The target is nucleotide reductase subunit C from Muldoonvirus, possibly just one domain of it: MKQLADVLKLIADEFYENGKEPGESWDLVDEDDWTDEGKYQYRSDVYFIPEHDVHVCVSSSRSGSHWSDWYYGDYYFSIVAPQTKTVTVTSYPSLEGDWNEAIINGD

The starting binder is a nanobody, numbered sequentially along its chain: EVQLVESGGGLVQAGESLRLSCAASGSKFGFPEMGWYRQPPGKQREGVAAITSRGTTYYAESVKGRFAISKANAKNTVYLQMNSLRPEDTAVYYCKVESFSNSYWGQGTQVTVSS

The target's site spans strands and loops rich in acidic and aromatic residues. At the outset, the binder's CDR1 loop reaches target Trp26 and Arg62, CDR2 meets Glu31 and Trp67, and CDR3 lies against Gly19 to Glu21, Tyr72 and Tyr75. All structures and binding effects here are computed, not measured.

What follows from changing binder Ser99 to Leu and Ser101 to Ile, both in CDR3? The modelled interaction gets weaker. The serines hydrogen-bonded to target Glu21 (Ser99) and to Tyr75 and the Lys20 backbone (Ser101). Hydrocarbon side chains cannot do that, though the variant has no reliable pose to inspect.

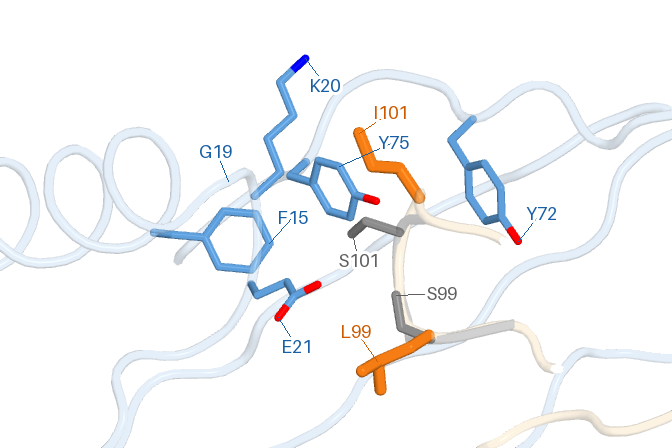
Ser99 to Leu and Ser101 to Ile near target Lys20, Glu21 and Tyr75, with old side chains gray, new ones orange and target residues blue. The close-ups each come from a single predicted structure, whose polar contacts are dashed; the discussion ignores those that don't recur across predictions.

How does Ser101 to Asn fare alone? It scores below the starting design, with no dependable pose. Asparagine can still hydrogen-bond, so polarity alone seems insufficient here, and size may matter.

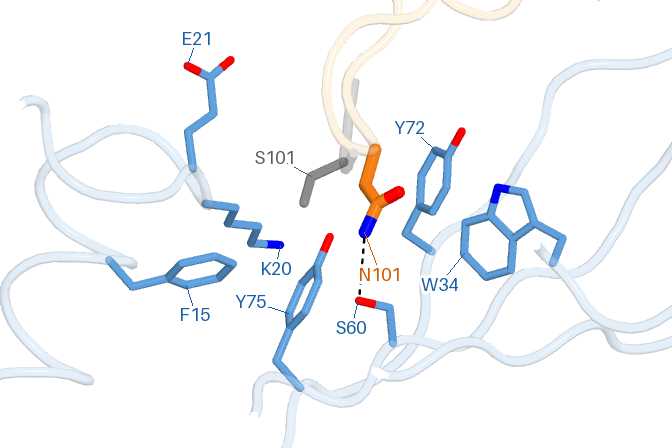
Ser101 to Asn near target Lys20, Tyr72 and Tyr75.

What about Arg54 to Tyr in CDR2, with Ser101 to Lys? The pair is expected to reduce affinity. Arg54 bonded to the target's Glu31 backbone and rested against Asp33, an acidic setting suited to its charge. The new placement is uncertain, and either edit could be responsible.

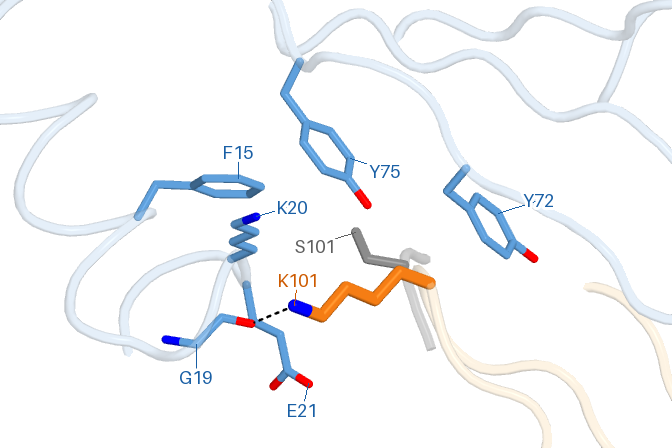
Ser101 to Lys near target Lys20, Glu21 and Tyr75.

How does the binder respond to Glu33 to Pro in CDR1 and Tyr58 to Thr in CDR2? The predicted loss is large, and no trustworthy pose emerges. Proline cannot reproduce Glu33's salt bridge to target Arg62 or its hydrogen bond to His66, while threonine lacks the ring that lay against His66 and Trp67.

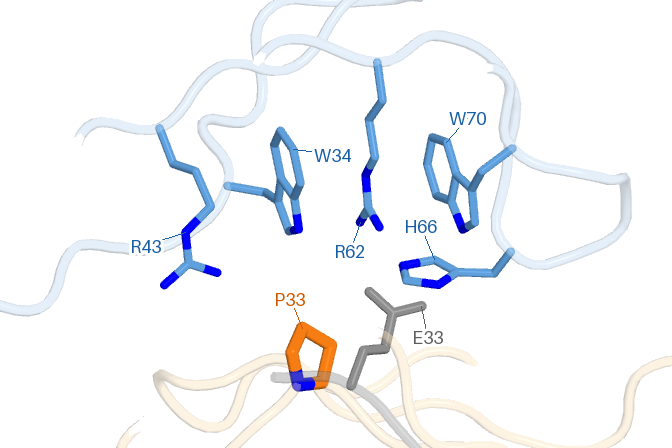
Glu33 to Pro near target Arg62 and His66.

What does Pro32 to Trp do in CDR1? The modelled interaction gets stronger. Proline only grazed target Arg43, whereas tryptophan lies against Trp34, Arg43, Ser60, Tyr72 and Tyr75. Its broad ring probably fills an underused, partly aromatic surface. This variant becomes the current lead.

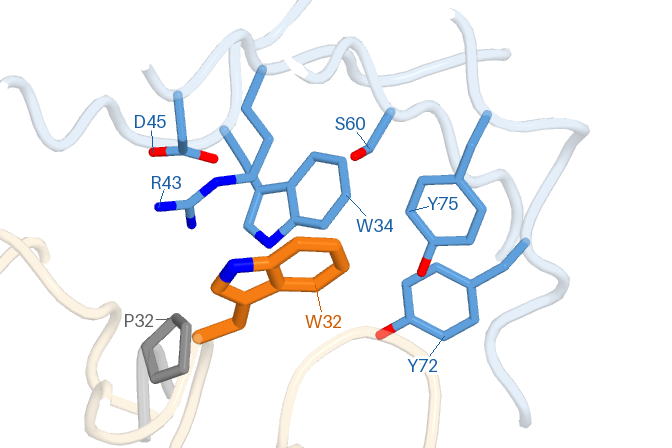
Pro32 to Trp near target Trp34, Arg43, Ser60 and Tyr72.

Where does Ser53 to Gly in CDR2, with Ser101 to Ile, leave the design? It comes out behind in the prediction. Glycine gives up hydrogen bonds to target Glu31 and Arg43, and isoleucine touches Lys20, Tyr72 and Tyr75 but no longer bonds to Tyr75. Binder Ser99 also loses its bond to Glu21, suggesting a disturbed CDR3.

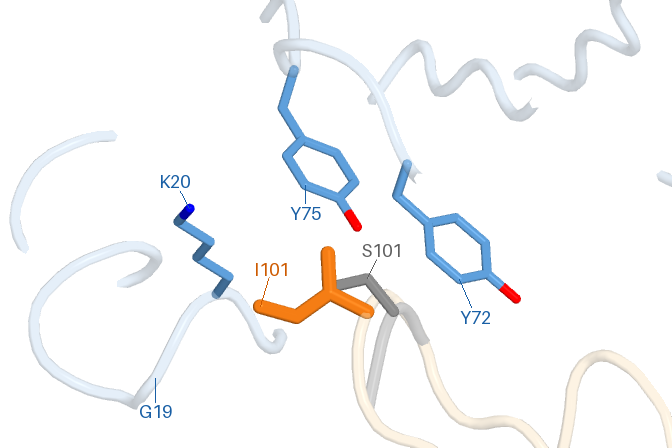
Ser101 to Ile near target Lys20, Tyr72 and Tyr75.

What happens with Tyr58 to His and Ser99 to Arg? Together they are expected to enhance affinity. Histidine stays against target His66 and Trp67 and adds a hydrogen bond to His66, while arginine replaces a hydrogen bond to Glu21 with a salt bridge. Either could help, and both enter the current lead.

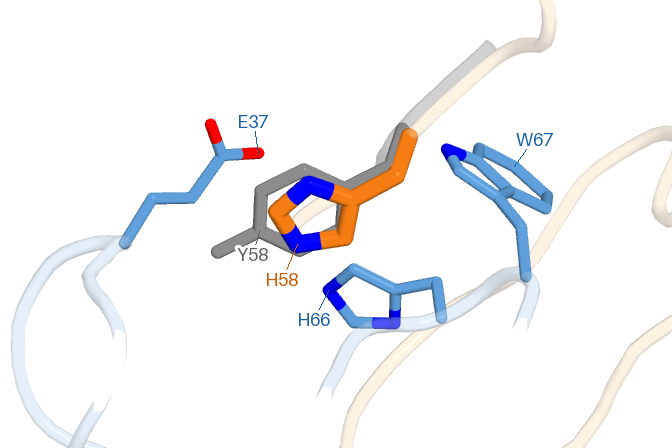
Tyr58 to His near target His66 and Trp67.

How do Ser53 to Asn and Ser101 to Gly compare? The prediction is about level, so the current lead stands. Asparagine keeps the hydrogen bond to target Arg43 and reaches the Asp32 backbone. Glycine merely brushes Tyr72 and Tyr75, hinting that smallness matters more at 101 than the hydroxyl.

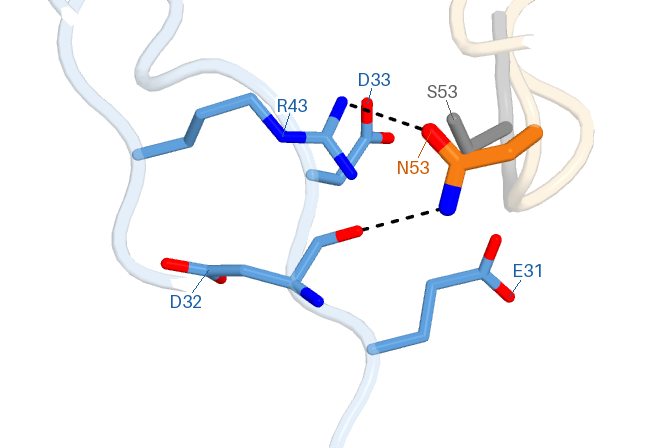
Ser53 to Asn near target Glu31, Asp32 and Arg43.

What is the effect of Phe100 to Gly in CDR3? Predicted binding hardly changes, and phenylalanine stays. The ring's contact with target Glu21 and Pro22 gives way to a backbone hydrogen bond with Tyr72. Either the ring contributes little or the new bond compensates.

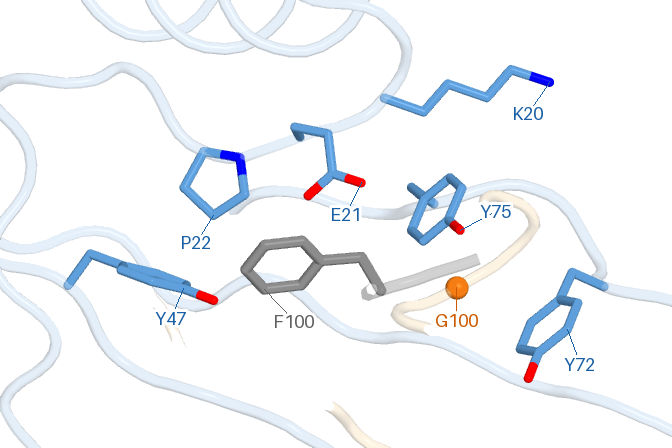
Phe100 to Gly near target Glu21, Pro22 and Tyr72.

What comes of Trp32 to Leu with Ser53 to Arg? The variant scores far below the current lead. Of tryptophan's partners, leucine retains only target Arg43. Arginine gains a salt bridge to Glu31 but brings its positive charge close to Arg43, so lost packing and repulsion may both contribute.

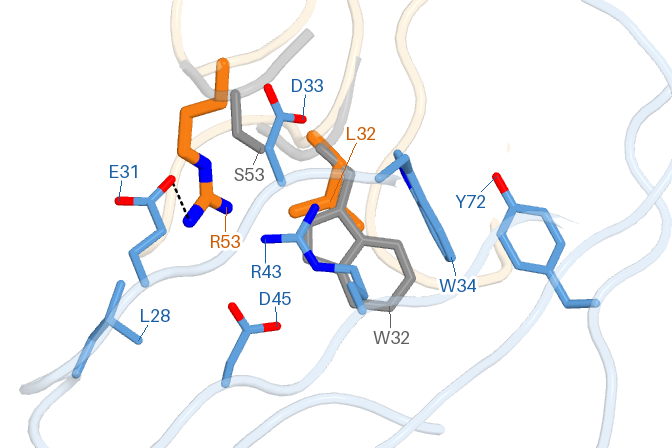
Trp32 to Leu and Ser53 to Arg near target Glu31, Trp34 and Arg43.

How do Thr56 to Gln in CDR2 and Asn102 to His in CDR3 fare? They come out ahead in the prediction and join the current lead. Histidine preserves the hydrogen bonds to target Glu21 and the Gly19 backbone, and also lays its ring against Glu21. Position 56 only skims Asp33 either way, making histidine the likelier contributor, though neither edit is tested alone.

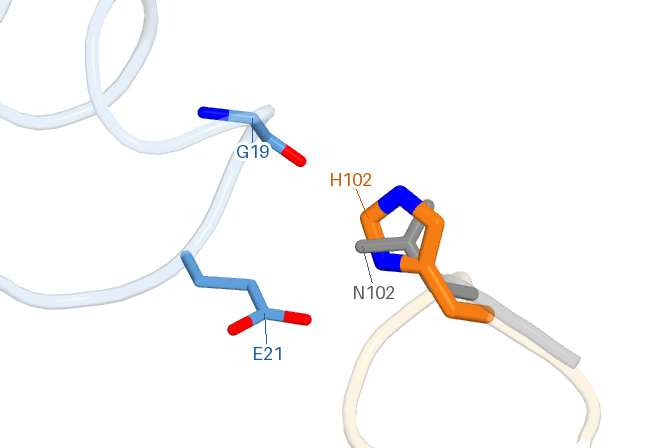
Asn102 to His near target Gly19 and Glu21.

What about Lys96 to Ser and Tyr104 to Gly, at the ends of CDR3? The modelled interaction gets much weaker. Their own contacts don't explain this: Lys96 had no steady partner on the target, and Tyr104 scarcely reached Glu21. They may instead support the loop's shape.

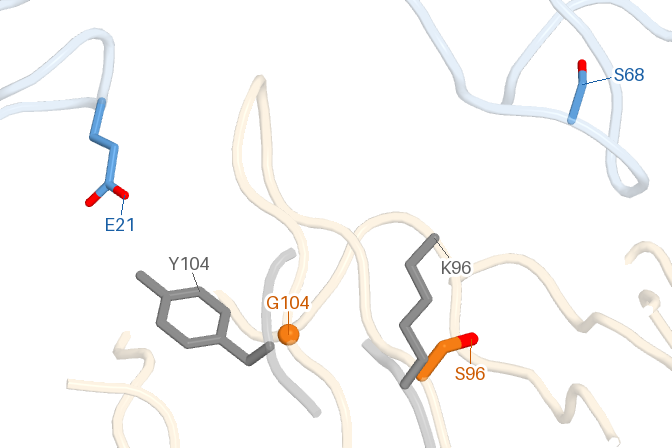
Lys96 to Ser and Tyr104 to Gly, with target Glu21 and Ser68.

What if Trp32 goes back to Pro? A large predicted loss follows. Contact with target Trp34, Ser60 and Tyr72 disappears, leaving only Arg43. This single edit ties the effect directly to position 32.

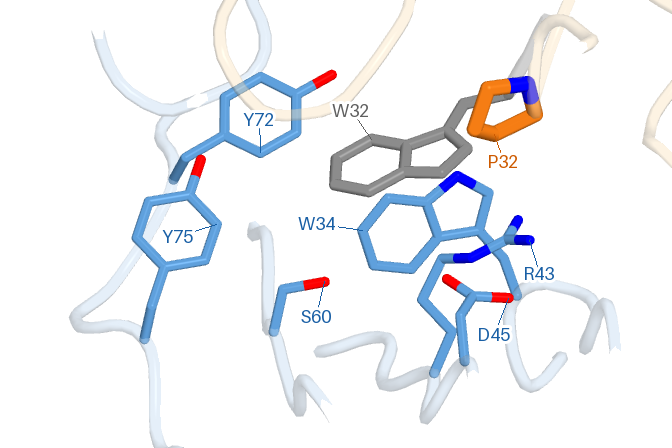
Trp32 to Pro near target Trp34, Arg43, Ser60 and Tyr72.

Where does His58 to Met land? It roughly ties with the current lead in the prediction, and histidine remains. Methionine still covers target His66 and Trp67 without the hydrogen bond, suggesting that this bond is dispensable.

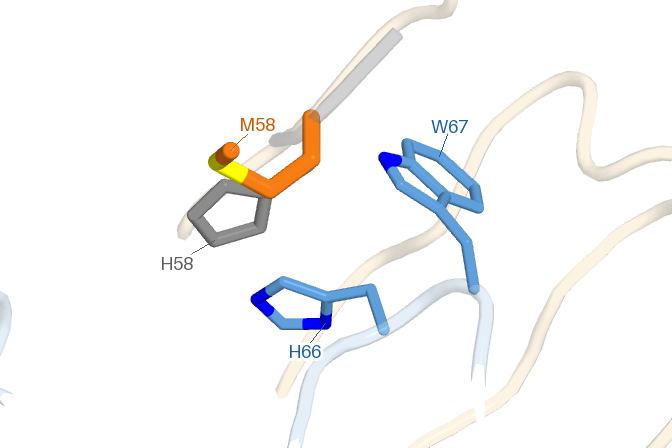
His58 to Met near target His66 and Trp67.

How does Trp32 to Gln fare with His58 to Thr? The pair is expected to reduce affinity. Glutamine touches only target Arg43, while threonine keeps contact with His66 and Trp67 but drops the hydrogen bond. Since methionine managed without that bond, the missing tryptophan is the likelier cause.

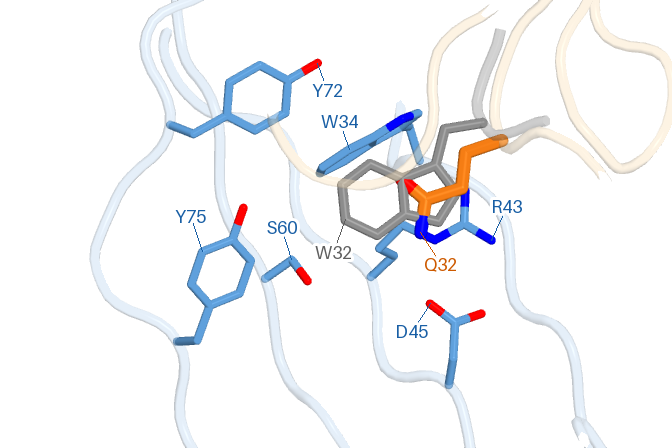
Trp32 to Gln near target Trp34, Arg43 and Tyr72.

What results from Trp32 to Tyr with Phe100 to Trp? The variant comes out far behind in the prediction. Tyrosine holds target Trp34, Arg43 and Tyr72 but loses Ser60, while Trp100 spreads onto Phe15, Tyr47, Val58 and Tyr75. The contacts do not readily explain so large a drop, and either ring may fit poorly.

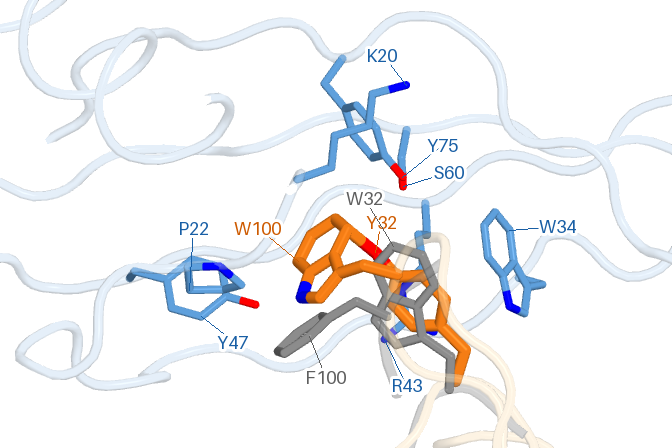
Trp32 to Tyr and Phe100 to Trp near target Pro22, Trp34, Arg43 and Tyr47.

The best design carries Trp32, Gln56, His58, Arg99 and His102, and scores far above the start, with a confidently predicted interface: EVQLVESGGGLVQAGESLRLSCAASGSKFGFWEMGWYRQPPGKQREGVAAITSRGQTHYAESVKGRFAISKANAKNTVYLQMNSLRPEDTAVYYCKVERFSHSYWGQGTQVTVSS

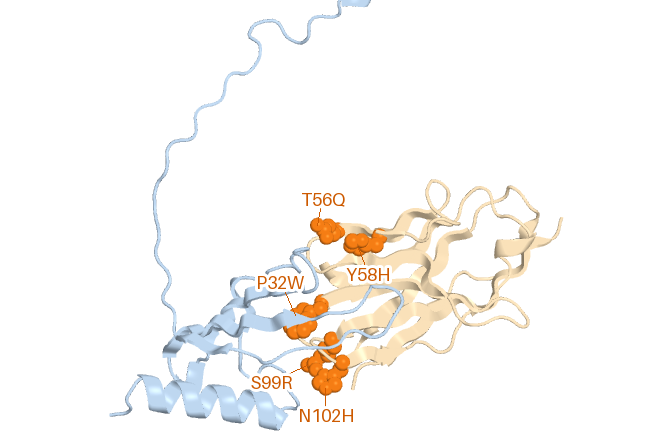
The final complex, with the target pale blue, the binder pale orange and side chains that differ from the start as orange spheres.

The predictions favor, most clearly, tryptophan at binder position 32, against target Trp34, Arg43, Ser60 and Tyr72. They also favor a side chain at 58 that covers His66 and Trp67, such as histidine or methionine. On evidence from paired edits, Arg99 and His102 suit target Glu21, and Glu33 and Arg54 are worth keeping opposite Arg62 and the acidic stretch from Asp30 to Asp33. Binder Lys28 and Phe29, never varied, hold the region around target Trp26.

Position 101 appears to need a small residue and 53 a neutral polar one, while 100 tolerates losing its ring. The predictions argue against replacing Trp32, enlarging Ser101, placing positive charge beside target Arg43, or stripping Lys96 and Tyr104 together, however little those two touch the target.